# Reading a Binder Interface on a Bacterial CHC2 Zinc Finger Domain

The surface that the binder covers is a strand-rich face of a bacterial protein with a CHC2-type zinc finger domain. Aromatic and greasy side chains lie across it, with lysines among them and a helical patch to one side. Zinc fingers of this type are best known from bacterial DNA primases.

Target sequence: MSLYFPAVWLDELRERADIIQVISAYVSLKKRGSKYVGLCPFHNEKTASFTVDADKQLYYCFGCKAGGSVIQFVMDIERMDFQEATKYLAEQFNIPLPKAQTPHPDELKRKSK

Starting binder, 70 residues: MDMAEFMKDLAKDYIDEHGKDPEKVKEVMKEMEEAFDEYSKKNKGNDEEMQKQFKAGRKAFVDELKKLLE

In silico complex, binder last:
Amino acid sequence: MSLYFPAVWLDELRERADIIQVISAYVSLKKRGSKYVGLCPFHNEKTASFTVDADKQLYYCFGCKAGGSVIQFVMDIERMDFQEATKYLAEQFNIPLPKAQTPHPDELKRKSK
Amino acid sequence: MDMAEFMKDLAKDYIDEHGKDPEKVKEVMKEMEEAFDEYSKKNKGNDEEMQKQFKAGRKAFVDELKKLLE
């Protein structure tokens, strides 16, 4: 059964699951000014084209165009879908999963039943 | 989280590292646009904020490269 991940909860996940900590398990990162750079783990290259910004919690690779938040990185590196990657990160960082819930309590109405 | 500012910085870094060959810059813009459209689609319905960020980043990268080529 798929979980619904509220936007506020996803924001907390991205703040708690530090992208540098997560990516460092797969990529040797070196600090370059305000960003980190390394060799992309998704394709073979000699030139570091994989960039991570710790302040913005985002990454991008010019070599293979992979990019996004820590969630997208886990989707790509572990070959997980969004649900799997989000749950994986929540467990890694001891973040309780959200309850199965609808978007708004005041608008809760089950259709066709 | 500010994908637009991140991608502006990356556009500047790209030019610093690879120069201003107009045909290569056009190609990287096209490749970036295609990749970010795909990532925006993947986040639709799952992470709407990230979807919006990919769209903003796509525009910011292309616009910054065009500006740097002028």

On the target, the strands supply Lys35, Thr51, Asp53, Leu58, Tyr59, Tyr60 and Lys65 to Gly68. Helices add Leu10, Asp11, Arg14, Ile71 and Phe82, and loops add Lys56, Phe62 and Ser69. The binder is a minibinder with three helices. Structures and outcomes alike are computed, not measured: a model predicts each complex, and the effect of each swap is inferred from that prediction.

The reference is the best design so far, at first the starting binder. Each mutant is compared with it, and replaces it only if predicted to bind better.

## 1. Asp47 to Leu

Binder Asp47 sits in the loop before helix 3. It packs against target Leu10 and Phe82 and forms a salt bridge with target Arg14. Could swapping Asp47 to Leu boost the binder's predicted affinity for the target?

No, it is predicted to reduce binding, and by a large margin, so the reference stays. Leu47 keeps Phe82 but loses Leu10 and Arg14. A greasy side chain cannot pair with arginine's charge, which may be part of the cost.

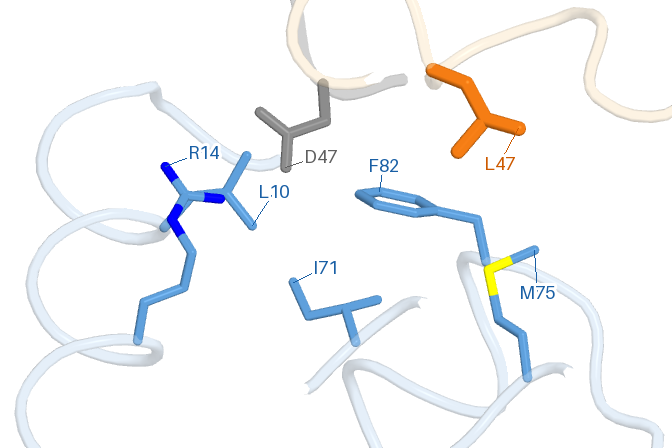
Asp47 to Leu, with the old side chain gray, the new one orange and target residues including Leu10, Arg14 and Phe82 blue. Dashes in these pictures mark polar contacts in a single prediction; the text counts only contacts that most of the models share.

## 2. Asp47 to Pro

The same loop residue, with the same three partners, now becomes proline. Is the Asp47 to Pro mutant predicted to strengthen or weaken binding?

Neither; predicted binding stays about the same, and the reference is kept. Pro47 touches only Phe82, yet binder Met1 and Met3 gain contacts with target Ser69 and Gly68. These gains may offset the lost salt bridge.

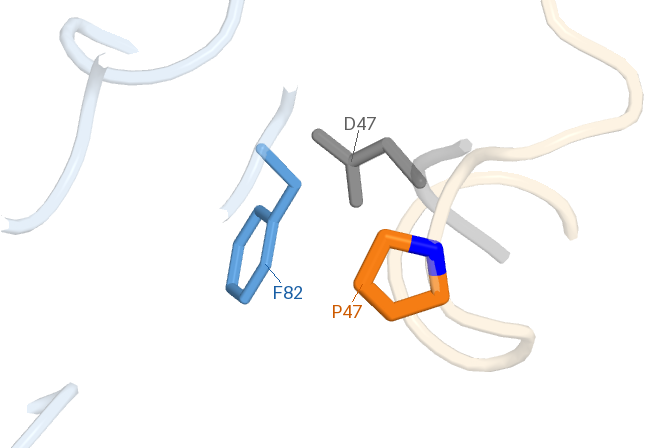
Asp47 to Pro near target Phe82, with the old binder laid onto the new pose.

## 3. Asp9 to Thr with Phe61 to Tyr

Asp9, in helix 1, forms a salt bridge with target Lys35, though target Asp53 brings a like charge close. Phe61, in helix 3, packs on target Phe62. If you tried both swaps together, what predicted outcome would you anticipate?

A decline, by prediction; the reference does not change. Thr9 still hydrogen-bonds to Lys35, while Tyr61 has no lasting contact. Binder Glu31 also loses its salt bridge with target Lys65. Neutral threonine cannot replace aspartate's charge, a plausible cost, but the pair hides each swap's share.

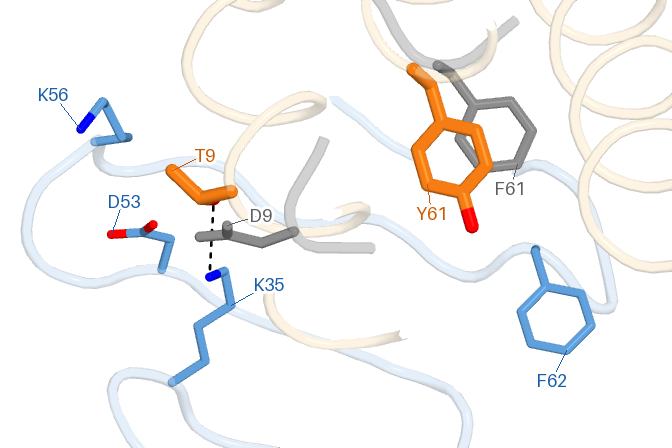
Asp9 to Thr and Phe61 to Tyr, with target Lys35, Asp53, Lys56 and Phe62.

## 4. Glu5 to Val with Phe36 to Glu

Glu5, in helix 1, makes only marginal contact with target Lys56. Phe36, in helix 2, packs on target Tyr60. True or false: relative to the reference, making both swaps is predicted to favor binding.

False; the mutant is predicted to bind less well, and the reference holds. Val5 now packs on Lys56, but Glu36 finds no stable partner. Giving up an aromatic ring beside Tyr60 for a charged side chain may outweigh the gain, though the swaps are not separated.

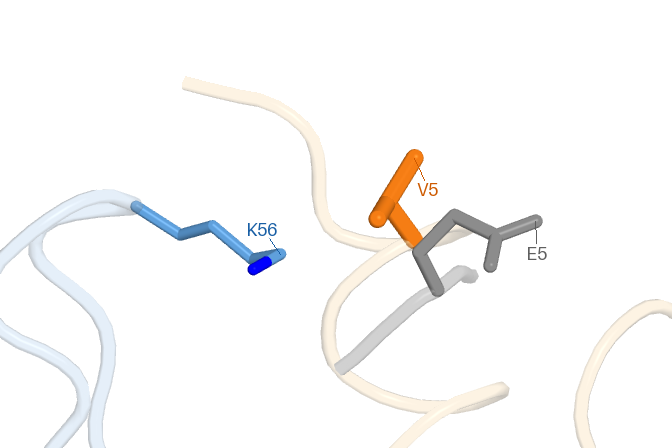
Glu5 to Val, beside target Lys56.

## 5. Asp47 to Val

Asp47 still contacts target Leu10 and Phe82 and pairs with Arg14. Could a swap to valine, smaller than leucine, boost predicted binding?

No, it is predicted to reduce binding sharply, and the reference remains. The model does not settle on a trustworthy arrangement, so Val47's contacts cannot be read. Losing the negative charge may contribute, but the proline result suggests that this need not be decisive by itself.

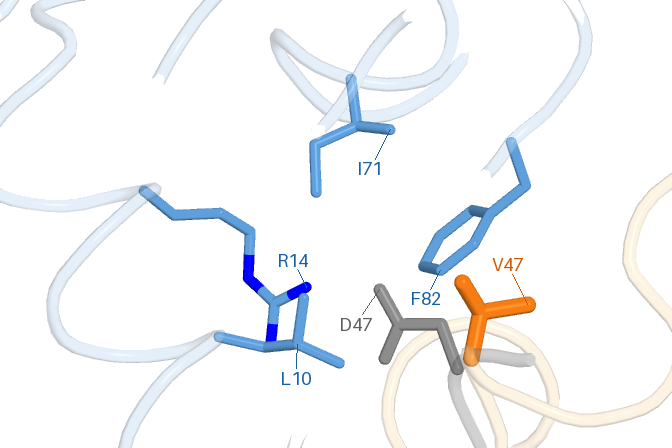
Asp47 to Val, laid onto the earlier design's pose, with target Leu10, Arg14, Ile71 and Phe82.

## 6. Glu49 to Gln

Glu49, in helix 3, lies at the fringe of the interface, with a slight contact to target Arg14. Is the Glu49 to Gln mutant predicted to strengthen or weaken binding?

Neither; predicted binding stays about level, and the reference is retained. Gln49 grazes Asp11 as well as Arg14. With contact this slight, removing the charge probably matters little.

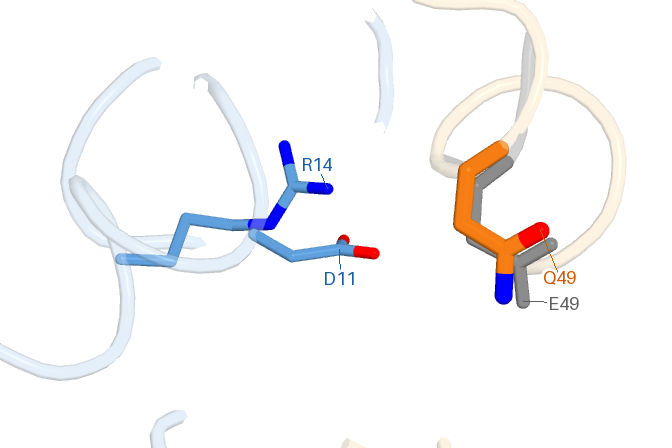
Glu49 to Gln, near target Asp11 and Arg14.

## 7. Lys8 to Arg with Lys55 to Glu

Lys8 in helix 1 and Lys55 in helix 3 have no lasting contact with the target. The first swap keeps a positive charge; the second reverses one. If you tried both, what would you anticipate for predicted binding?

An improvement, by prediction, and this mutant becomes the new reference. Neither new side chain touches the target steadily, though binder Leu10 now packs on target Lys35. The contacts do not explain the gain or show which swap brings it.

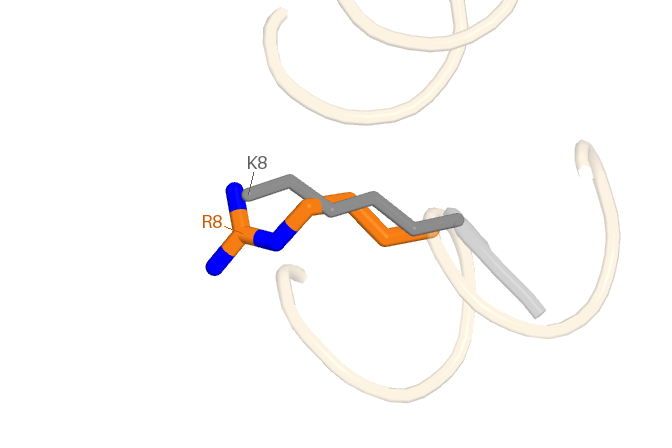
Lys8 to Arg, with no target residue close enough to be drawn.

## 8. Asn43 to Ser

Asn43, near the end of helix 2, makes only a glancing contact with target Gln72. True or false: relative to the new reference, Asn43 to Ser is predicted to favor binding.

True; binding is predicted to improve, and the reference now carries Ser43 along with Arg8 and Glu55. Ser43 has no lasting target contact, so the benefit does not come from a visible new interaction, and its cause stays open.

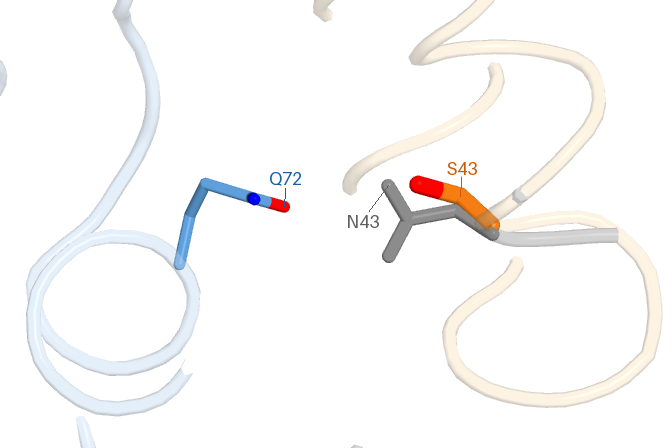
Asn43 to Ser, near target Gln72.

## 9. Val28 to Leu with Lys59 to Leu

Val28, in helix 2, packs on target Phe62. Lys59, in helix 3, has no stable target contact. Could making both residues leucine boost predicted binding?

No, the pair is predicted to reduce binding, so the reference is unchanged. Leu28 touches Phe62 and also Lys65, while Leu59 touches nothing steadily. The added contact does not explain the decline, and either swap could be responsible.

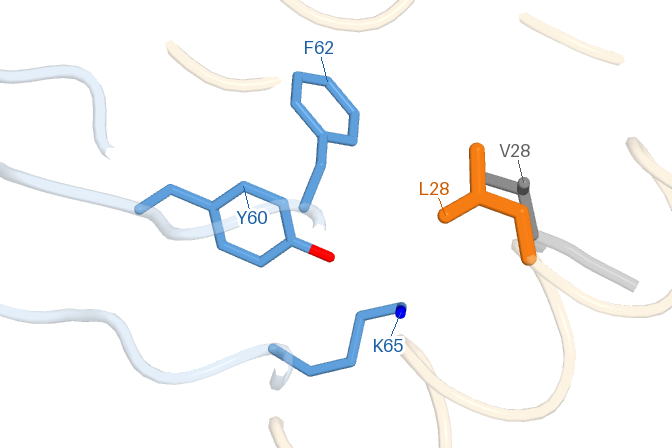
Val28 to Leu, with target Tyr60, Phe62 and Lys65.

## 10. Tyr39 to Ser with Ser43 to Asn

Tyr39, in helix 2, packs on target Lys65, and its side chain hydrogen-bonds to that residue's backbone. Ser43 has no lasting contact; this swap restores the earlier asparagine. Is the double mutant predicted to strengthen or weaken binding?

Predicted to weaken it, strongly; the reference stands. Ser39 has no steady contact, and Asn43 only grazes Gln72. Serine is much smaller than tyrosine and has no ring to pack, a likely cost, although restoring Asn43 may also hurt.

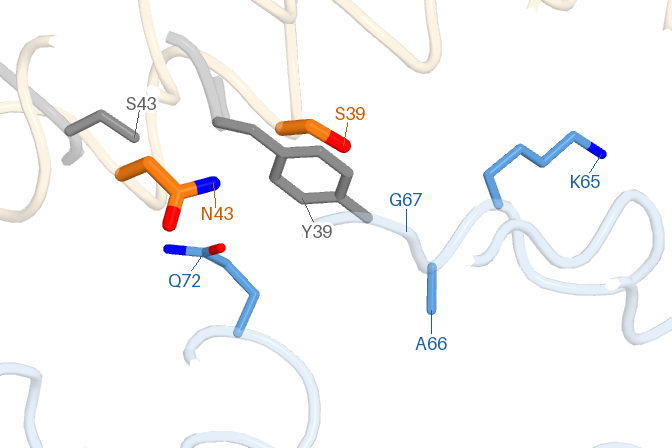
Tyr39 to Ser and Ser43 to Asn, with target Lys65, Ala66, Gly67 and Gln72.

## 11. Asp2 to Leu with Glu33 to Leu

Asp2, near the binder's start, lightly contacts target Lys56 and Leu58. Glu33, in helix 2, has no stable partner. If you tried leucine at both positions, what predicted outcome would you anticipate?

A large decline, by prediction, with the reference left in place. Leu2 makes the same light contacts, and Leu33 makes none that last. Elsewhere, Met1 loses Arg14 and Leu58. Removing a negative charge near Lys56 may contribute, but the pair cannot be untangled.

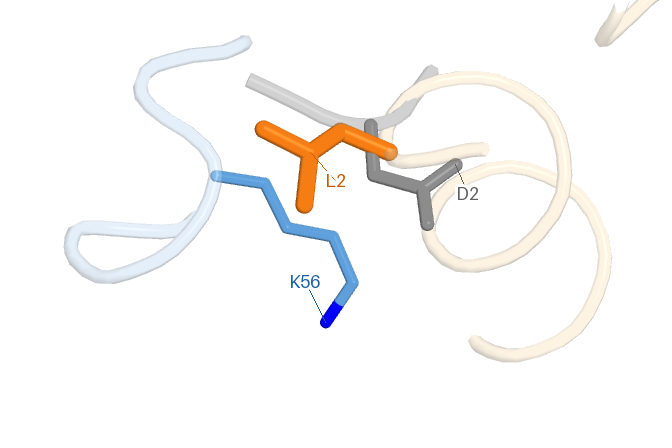
Asp2 to Leu, beside target Lys56.

## 12. Glu38 to Ala

Glu38, in helix 2, has no lasting contact with the target. True or false: Glu38 to Ala is predicted to favor binding relative to the reference.

False; binding is predicted to be essentially unaffected, and the reference is kept. Ala38 has no steady contact either, which fits a position that plays little direct part in the interface.

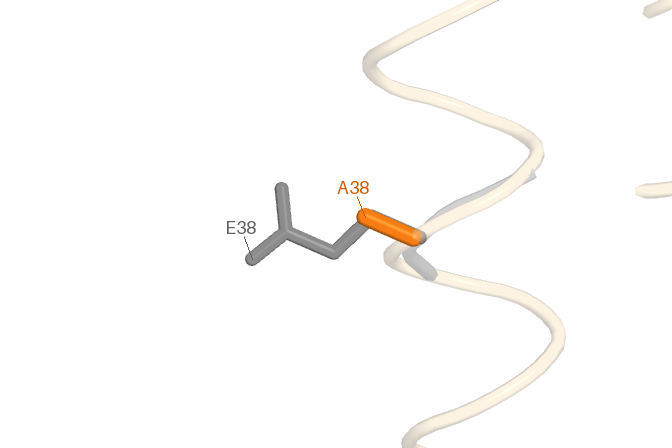
Glu38 to Ala, with no target residue close enough to be drawn.

## 13. Asp47 to Pro with Glu70 to Gln

Asp47 holds its contacts with target Leu10, Phe82 and Arg14 in the current reference. Glu70, the last residue, touches nothing steadily. Could these two swaps together boost predicted binding?

No, they are predicted to reduce binding greatly, so the reference persists. Pro47 keeps only Phe82, and Gln70 remains without a partner. Binder Tyr14 and Val28 both lose target Phe62. The lost charge at 47 may matter more in this background, but the pair alone cannot prove it.

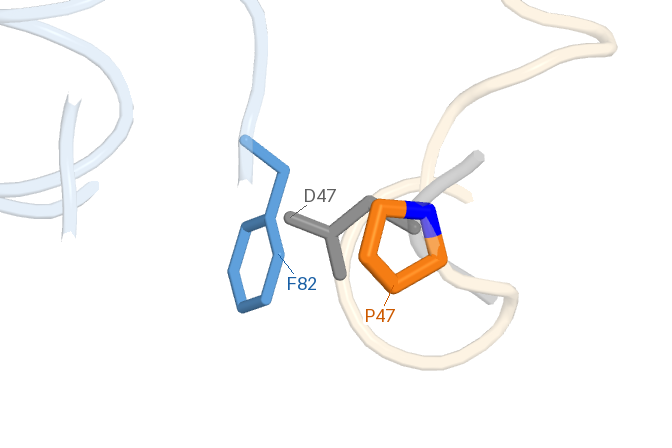
Asp47 to Pro near target Phe82, with the old binder laid onto the new pose.

## 14. Tyr14 to Trp

Tyr14, in helix 1, packs on target Phe62. Is a swap to tryptophan, a larger aromatic, predicted to strengthen or weaken binding?

Predicted to weaken it, by a wide margin; the reference does not move. Trp14 still packs on Phe62, but binder Met7 loses Tyr60, Leu10 loses Lys35 and Val28 loses Phe62. The bulkier side chain may disturb its surroundings.

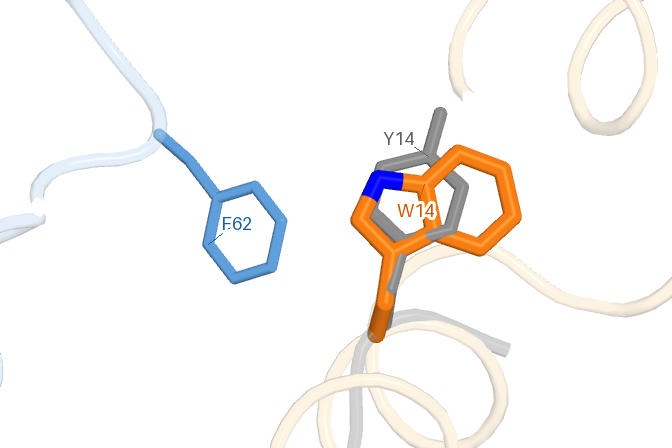
Tyr14 to Trp, against target Phe62.

## 15. Met1 to Gln with Ala35 to Gly

Met1 packs on target Arg14 and Leu58. Ala35, in helix 2, makes slight contact with target Lys65. If you tried both swaps, what would you anticipate for predicted binding?

A steep decline, by prediction, and the reference survives. Gln1 has no lasting contact, and Gly35 still only grazes Lys65. Polar glutamine is a poor match for greasy Leu58, a likely cost, but glycine's share is unknown.

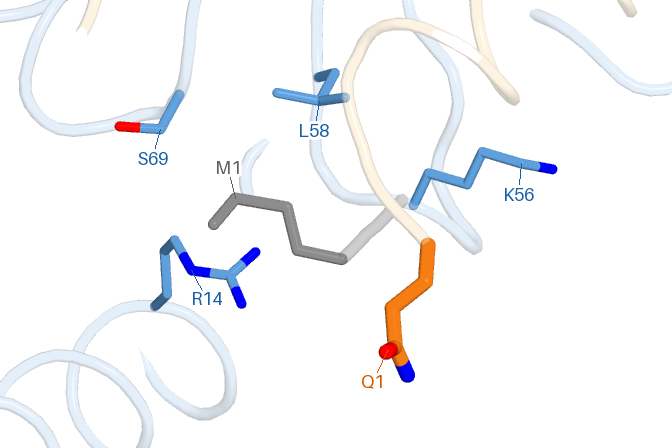
Met1 to Gln, with target Arg14, Lys56, Leu58 and Ser69.

## 16. Val28 to Leu with Ser43 to Asn

Val28 packs on target Phe62, while Ser43 has no stable contact. True or false: changing them to leucine and asparagine is predicted to favor binding.

False; the pair is predicted to disfavor binding strongly, and the reference continues. Leu28 touches Phe62 and Lys65, and Asn43 grazes Gln72. Tyr39 loses its hydrogen bond to Lys65's backbone but gains packing on Ala66 and Gln72. The contacts give no clear reason for so large a drop.

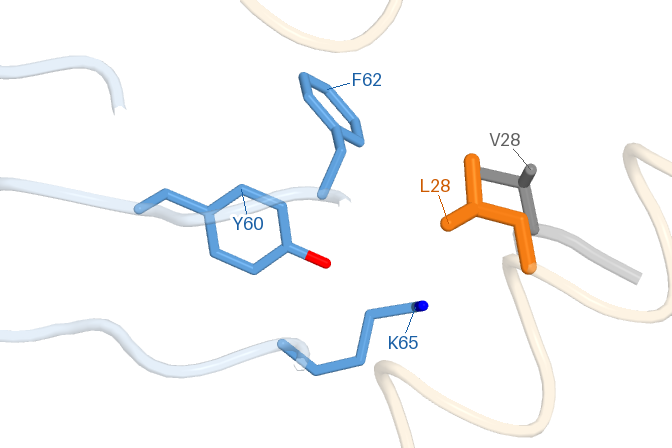
Val28 to Leu, with target Tyr60, Phe62 and Lys65.

## 17. Ala35 to Gln with Asn46 to Asp

Ala35 grazes target Lys65, and Asn46, in the loop before helix 3, packs on target Phe82. Could this pair of swaps boost predicted binding?

No, it is predicted to reduce binding severely, leaving the reference as it was. Gln35 packs on Lys65, Asp46 keeps Phe82, and Tyr39 even gains contacts. The contacts therefore do not explain the loss; a second negative charge beside Asp47 is one possible cost.

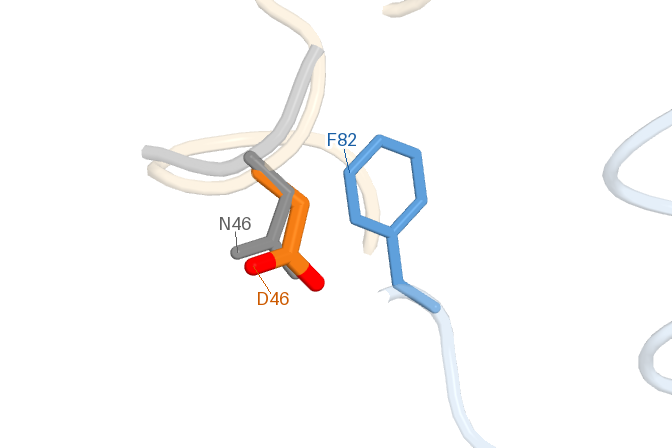
Asn46 to Asp, beside target Phe82.

## 18. Asp47 to Pro, alone in the current reference

Asp47 still packs on target Leu10 and Phe82 and pairs with Arg14. The binder around it now has Arg8, Ser43 and Glu55. Is proline alone predicted to strengthen or weaken binding here?

Predicted to weaken it, by a large margin, so the reference is retained. No reliable arrangement emerges from which to read Pro47's contacts. The same swap was predicted to be neutral in the starting binder, so its effect seems to depend on the background; why is unclear.

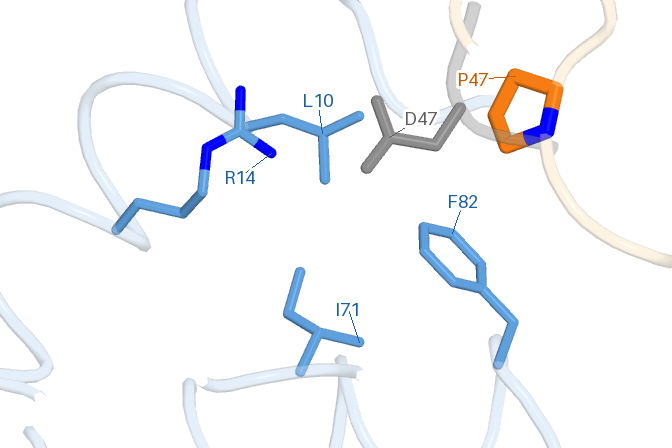
Asp47 to Pro, with target Leu10, Arg14, Ile71 and Phe82.

## The final design

The best design carries Lys8 to Arg, Lys55 to Glu and Asn43 to Ser. It is predicted to bind far better than the starting binder, with a confidently modelled interface.

Final binder: MDMAEFMRDLAKDYIDEHGKDPEKVKEVMKEMEEAFDEYSKKSKGNDEEMQKQFEAGRKAFVDELKKLLE

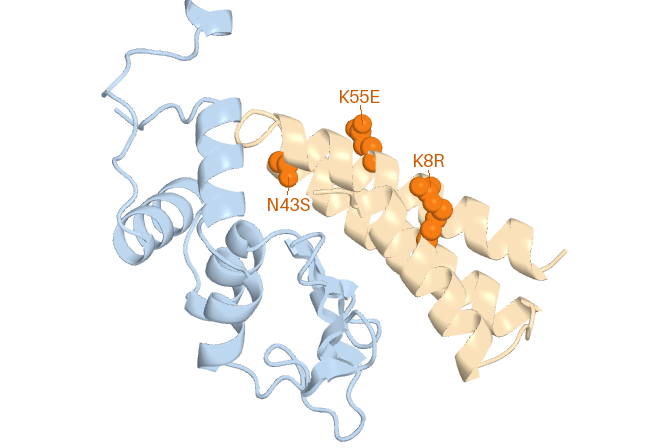
The whole final complex, with the target pale blue, the binder pale orange and the side chains that differ from the start shown as orange spheres.

## What this target wants from a binder

The predictions favor an acidic residue at binder position 47, facing Arg14. Leucine and valine are predicted to fare much worse, and proline is tolerated only in the starting background. Acidic side chains also suit the lysines: Asp9 pairs with Lys35 and Glu31 with Lys65, though Asp9 was tested only alongside another swap and Glu31 was never changed.

Aromatic and greasy side chains suit the center. Tyr14 packs on Phe62, and even tryptophan is a poor substitute by prediction. Phe36 on Tyr60, Tyr39 on Lys65 and Met1 on Leu58 look worth keeping, but their swaps all came in pairs. So did both trials of leucine at Val28, and both were predicted to decline. Phe6, Met7 and Leu10 cover the strands and were never changed.

At position 43, the predictions favor serine over asparagine, although neither makes a strong contact. Positions 38 and 49 appear to tolerate the loss of a charge.

What to avoid, then, is removing the acid at 47, enlarging Tyr14, or assuming that more contacts mean better binding: several mutants gain contacts and are still predicted to bind worse.